Side-chain chemistry at the interface of a minibinder and an SOR/SNZ family protein

This site on an SOR/SNZ family protein presents a nonpolar patch of methionine, leucine and proline, bordered by charged side chains and exposed loop backbone. A binder must cover the patch while accommodating the polar groups around it. Here mutations are tried in a helical minibinder of 72 residues, and each candidate is compared with the current lead, initially the starting design. All structures are predicted, and every effect comes from comparing computed interfaces rather than from measurement.

Target sequence: MSDFKVKAGLAQMLKGGVIMDVVNADQAKIAEAAGACAVMALERIPAEMRKSNQVCRMSDPKMIKDIMETVKIPVMAKCRIGHFTESQILEALGVDYIDESEVLTPADTVYHIDKTKFKVPFVCGARNLGEALRRINEGAAMIRCKEKKLPVVLFCAGGVSTPADAALLMQLGCDGVFVGSGIFKSKNPEKLAKAIVNATTHYNDPVKLLQYSTDLGELMGGIAIDSIKEEEKLEKRGW

Starting binder sequence: GARAILAALLENIKKYGITDKFYEESFELIVALIEANNDAWASLYRHIKDYADGKITFDQLVEKVQELIDSV

The first candidate changes binder Tyr45 to Phe and is predicted to bind worse. From the third helix, the tyrosine lies against target Leu10, Met13 and Pro74 and hydrogen bonds to Tyr97. Phenylalanine keeps that packing and also touches target Asp96 and Tyr97, so the missing hydroxyl bond is the likely cost.

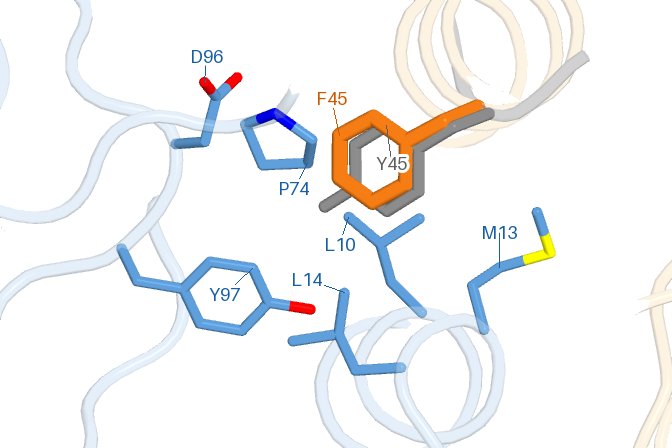
Binder Tyr45 to Phe, with the old side chain gray, the new one orange and target residues, including Met13, Pro74 and Tyr97, blue. Dashes in these pictures mark polar contacts in a single prediction; only those that persist from model to model count as bonds in the text.

Mutating Ile30 to Met and Glu35 to Asp, in the binder's second helix, is predicted to be neutral. Methionine covers target Met13 as isoleucine does. The shorter aspartate loses the hydrogen bond to target His202 and only grazes Asn198, suggesting that this bond contributes little.

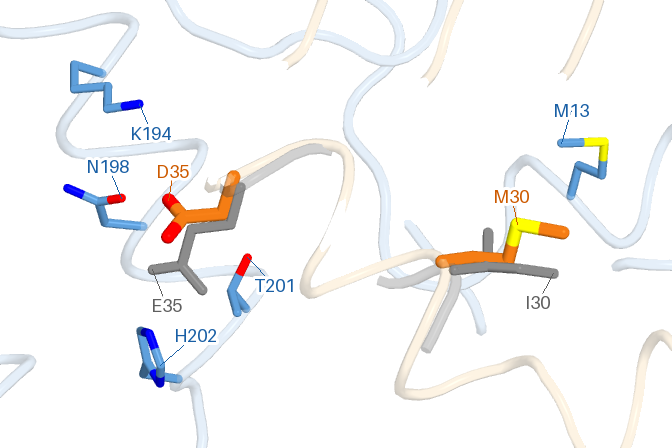
Binder Ile30 to Met and Glu35 to Asp, with target Met13, Asn198 and His202.

Changing Trp41 to Gln and Ile48 to Leu in the third helix is predicted to impair binding greatly. Tryptophan spans target Met13, Leu14, Cys37, Ile73 and Pro74, while isoleucine meets Met13. The candidate cannot be placed reliably on the target. Losing the broad indole ring is a plausible cause, although neither mutation is tested alone.

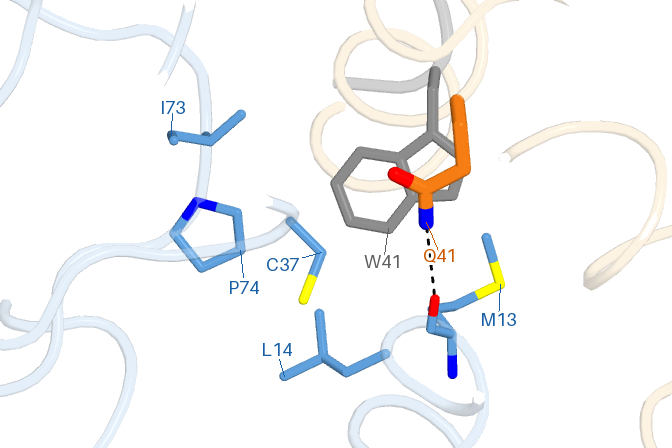
Binder Trp41 to Gln, with target Met13, Leu14, Cys37, Ile73 and Pro74.

Binder Leu44 to Val leaves predicted binding about the same. The smaller side chain largely withdraws from target Met13, while binder Asp20 gains a hydrogen bond to target Gln12. The leucine contact may be secondary, or its loss may be offset.

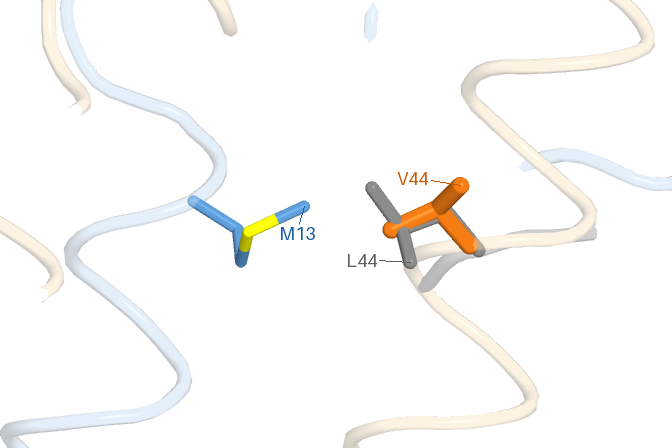
Binder Leu44 to Val, beside target Met13.

Tyr23 to Ser, in the second helix, produces a large predicted loss. The tyrosine rests on target Gly9, Gln12 and Met13, and with serine no dependable binding arrangement emerges. Glycine leaves room on the target helix for a flat ring, which serine is probably too small to replace.

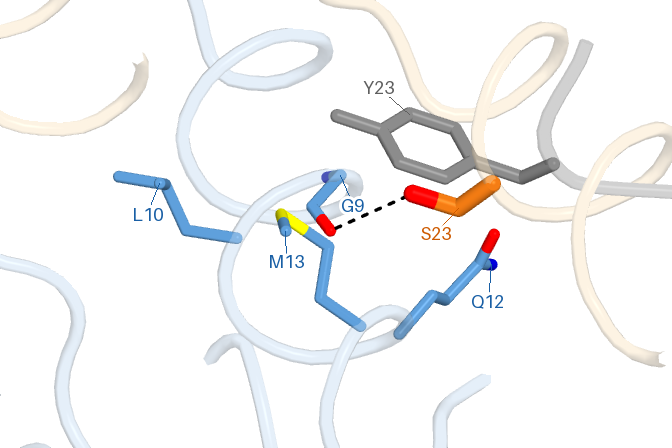
Binder Tyr23 to Ser, with target Gly9, Gln12 and Met13.

The candidate carrying Ala42 to Asp is expected to be a much weaker binder. Alanine fits against target Lys72 and Ile73, whereas the mutant has no well-defined placement. Despite the nearby lysine, the space probably cannot accept a larger, charged group that must shed water to enter.

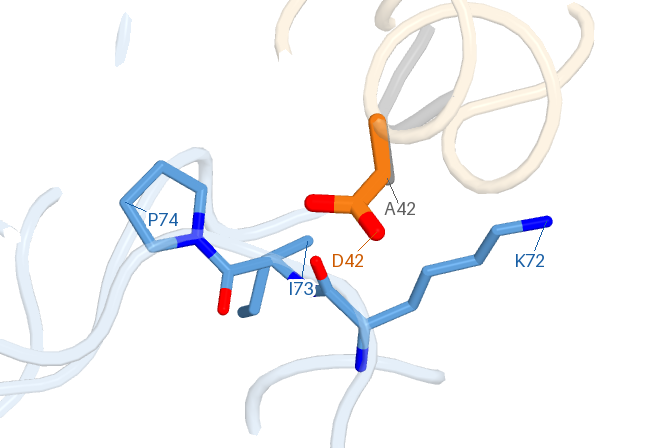
Binder Ala42 to Asp, overlaid on the earlier design's pose, with target Lys72, Ile73 and Pro74.

Together, Ile30 to Leu and Asp39 to Asn are predicted to be neutral. Leucine maintains contact with target Met13, and asparagine replaces the salt bridge to target Lys72 with a hydrogen bond, so the charge appears dispensable. Elsewhere, binder Asp20 bonds to target Gln12, and binder Trp41 loses contact with target Ile73.

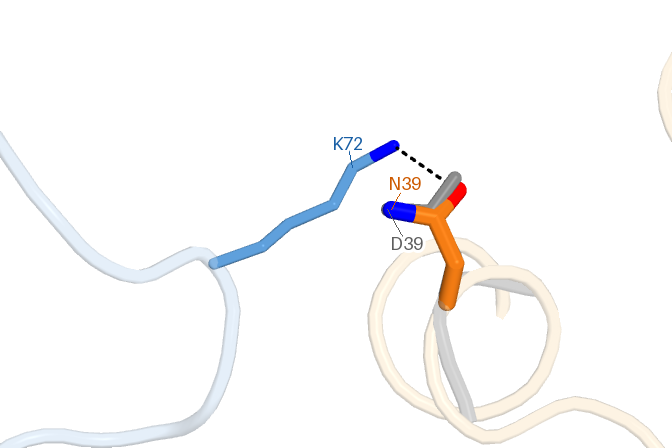
Binder Asp39 to Asn, beside target Lys72.

With Tyr23 to Lys and Ala52 to Gly, the design is predicted to bind far worse, and its position on the target becomes uncertain. Lysine removes the ring covering target Gly9, Gln12 and Met13, echoing the serine result. The alanine only brushes target Val6, but glycine could also contribute by loosening the third helix.

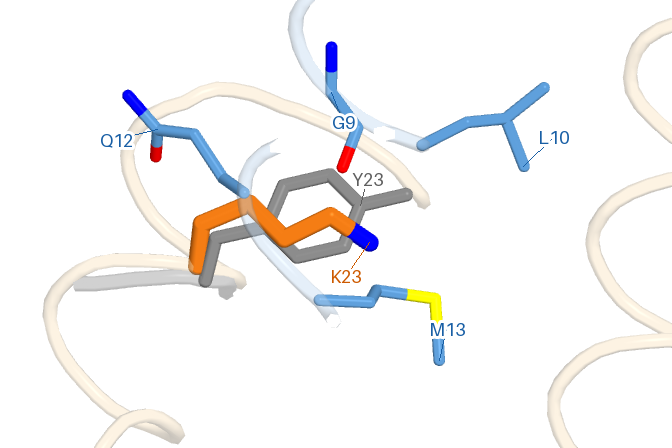
Binder Tyr23 to Lys, with target Gly9, Gln12 and Met13.

Binder Arg46 to Lys has little predicted effect. Arginine hydrogen bonds to the backbone of target Lys72 and Ile73 and forms a salt bridge with Asp96, while lysine holds no persistent contact. Small shifts occur elsewhere, including binder Tyr45 reaching target Leu14, but the contacts do not readily explain this tolerance.

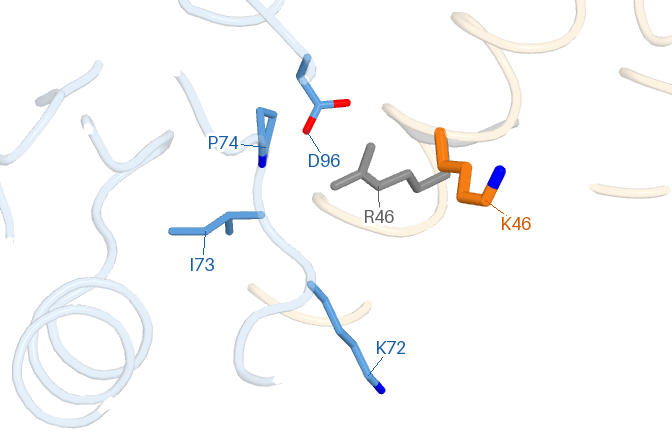
Binder Arg46 to Lys, with target Lys72, Ile73 and Asp96.

Glu35 to Ile with Ala52 to Val yields neither a predicted gain nor a loss. Isoleucine trades the hydrogen bond to target His202 for packing against Thr201, and valine reaches target Val6 more fully. Binder Trp41 meanwhile loses contact with target Met13, so these changes may cancel.

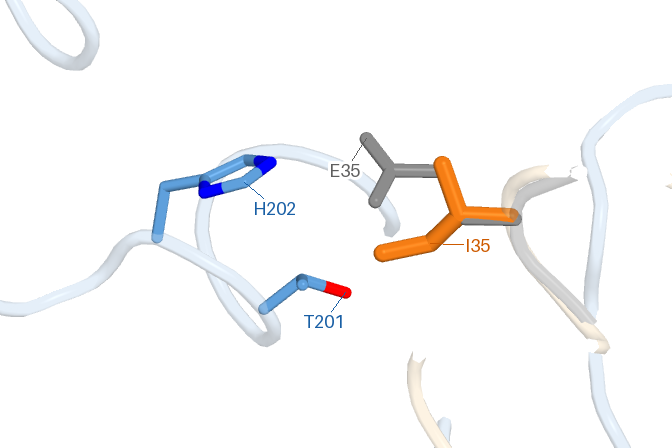
Binder Glu35 to Ile, with target Thr201 and His202.

Combining Asn38 to Glu and Tyr45 to Gln is predicted to be strongly deleterious, and no reliable complex is obtained. Asparagine bonds to the backbone of target Glu32, where glutamate could bring like charges together. Glutamine removes the ring from target Leu10, Met13 and Pro74. Either mutation or both could be responsible.

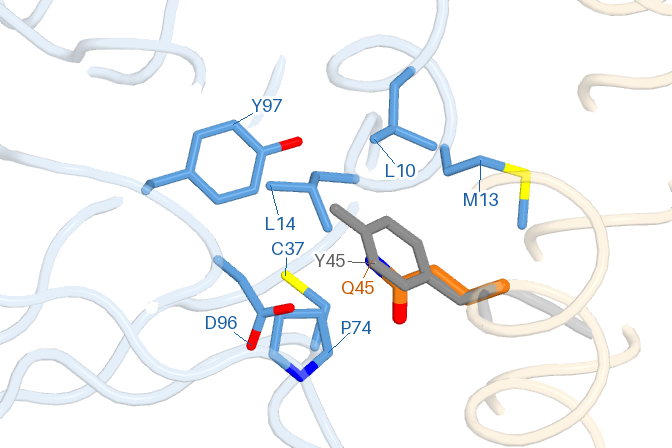
Binder Tyr45 to Gln, overlaid on the earlier design's pose, with target Leu10, Met13, Pro74 and Tyr97.

A candidate with Phe27 to Asn and Asn38 to Thr is expected to bind about as well as the current lead, still the starting design. Binder position 27 retains only slight contact with target Lys15, and threonine exchanges the backbone bond to target Glu32 for glancing contacts nearby. Neither original interaction appears essential.

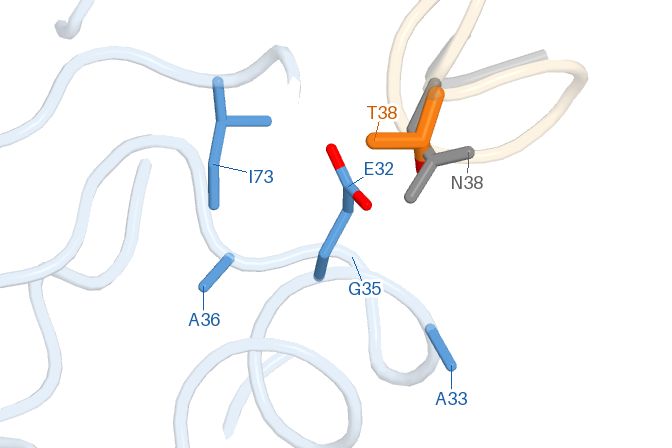
Binder Asn38 to Thr, with target Glu32, Gly35, Ala36 and Ile73.

Phe27 to His with Asp53 to Tyr is predicted to improve binding. Histidine preserves the packing against target Lys15. Where aspartate has no lasting contact, tyrosine covers target Val6 and Leu10 and bonds to the backbone of Lys119. Binder Lys49 also gains a salt bridge to target Asp96. Wider coverage of the nonpolar patch is a plausible explanation, though the mutations are not separated. Both pass into the current lead.

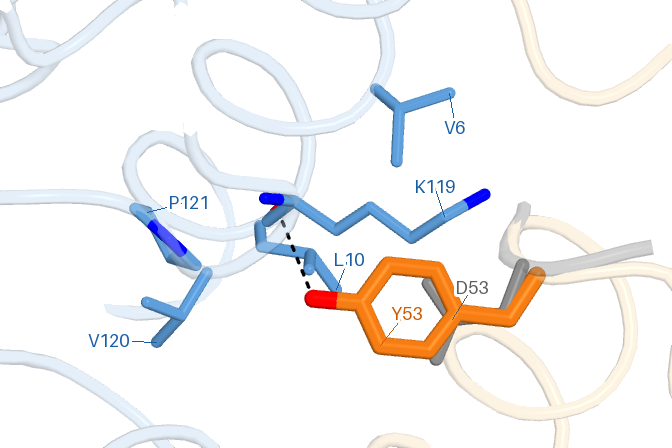
Binder Asp53 to Tyr, with target Val6, Leu10 and Lys119.

Adding Ile34 to Arg and Asp39 to Gln gives a predicted gain. In the current lead, isoleucine scarcely reaches the target, whereas arginine bonds to the backbone of target Met13 and Lys15 and lies against Cys37. Glutamine gives up the salt bridge with target Lys72 for a hydrogen bond to Glu32. Long hydrogen-bond donors seem to suit this polar border, but their individual shares are unknown. Both mutations are kept.

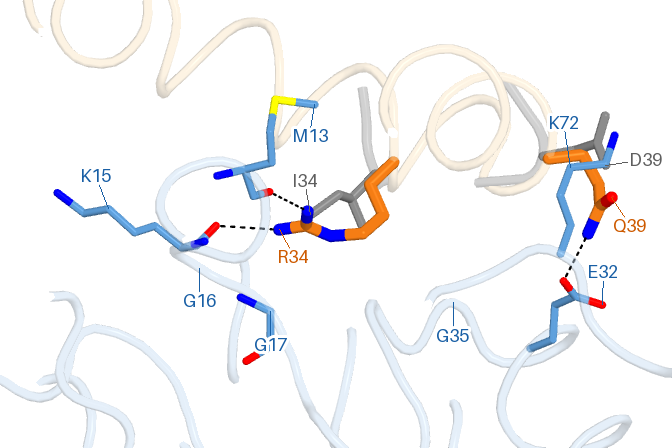
Binder Ile34 to Arg and Asp39 to Gln, with target Met13, Lys15, Glu32 and Lys72.

Tyr45 to Phe, now paired with Ala52 to Tyr, is predicted to impair binding. The hydrogen bond to target Tyr97 again disappears. Binder Tyr52 covers target Val6, Gly9 and Leu10, but neighboring Tyr53 loses its hold on target Val6 and the Lys119 backbone, suggesting that the two rings compete for space. Neither mutation is kept.

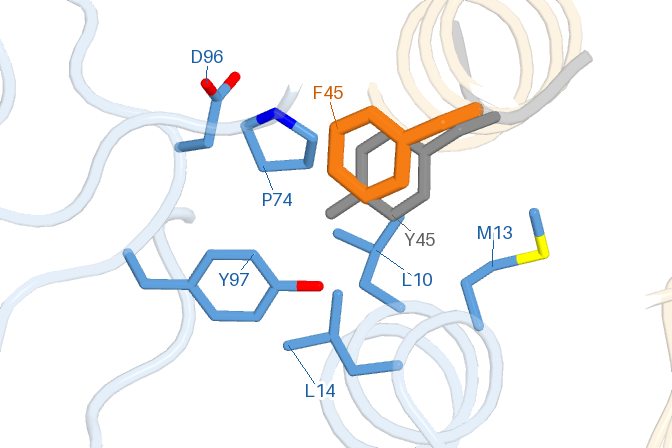
Binder Tyr45 to Phe, with target Met13, Pro74, Asp96 and Tyr97.

Binder Ile30 to Arg is predicted to be beneficial. Arginine retains the packing against target Met13 and adds a hydrogen bond to the Gln12 backbone. Nearby contacts rearrange, with binder Arg34 and Leu44 losing interactions with target Met13 and binder Tyr53 regaining target Leu10. Methionine and leucine at this position, in earlier neutral pairs, offer packing alone, so the polar tip probably supplies the advantage. The mutation is kept.

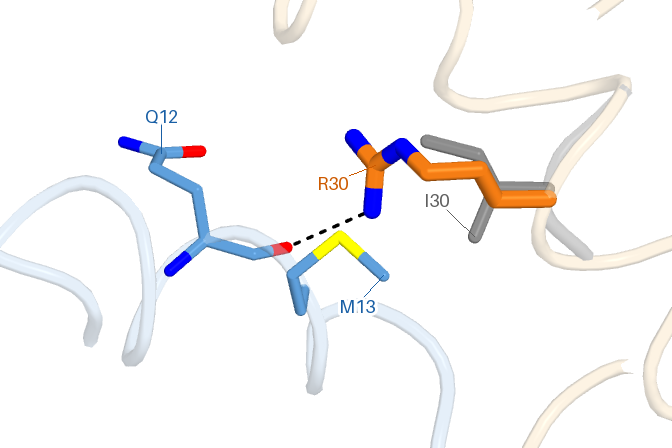
Binder Ile30 to Arg, with target Gln12 and Met13.

This last candidate is the best overall, combining Phe27 to His, Ile30 to Arg, Ile34 to Arg, Asp39 to Gln and Asp53 to Tyr. It is predicted to bind far better than the starting design, with a confidently modelled interface.

Final binder sequence: GARAILAALLENIKKYGITDKFYEESHELRVALREANNQAWASLYRHIKDYAYGKITFDQLVEKVQELIDSV

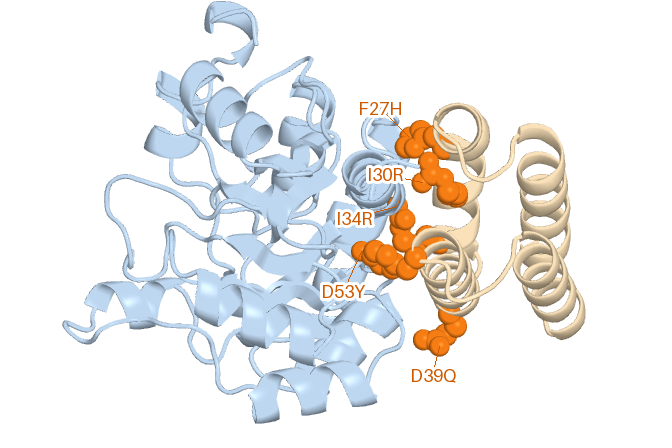
The final complex, with the target pale blue, the binder pale orange and side chains that differ from the start as orange spheres.

For this target, the predictions favor an aromatic core of binder Tyr23, Trp41 and Tyr45 around target Met13 and Pro74, with the Tyr45 hydroxyl retained and a small side chain at binder position 42. At the edges they favor arginines at binder positions 30 and 34 that reach target backbone, glutamine at 39, and tyrosine at 53 accompanied by histidine at 27, although only Arg30 is tested alone. Binder positions 35, 44 and 46 tolerate the substitutions tried. The predictions argue against replacing core rings with polar side chains or placing aspartate at 42 and, more tentatively, against a second bulky ring beside Tyr53.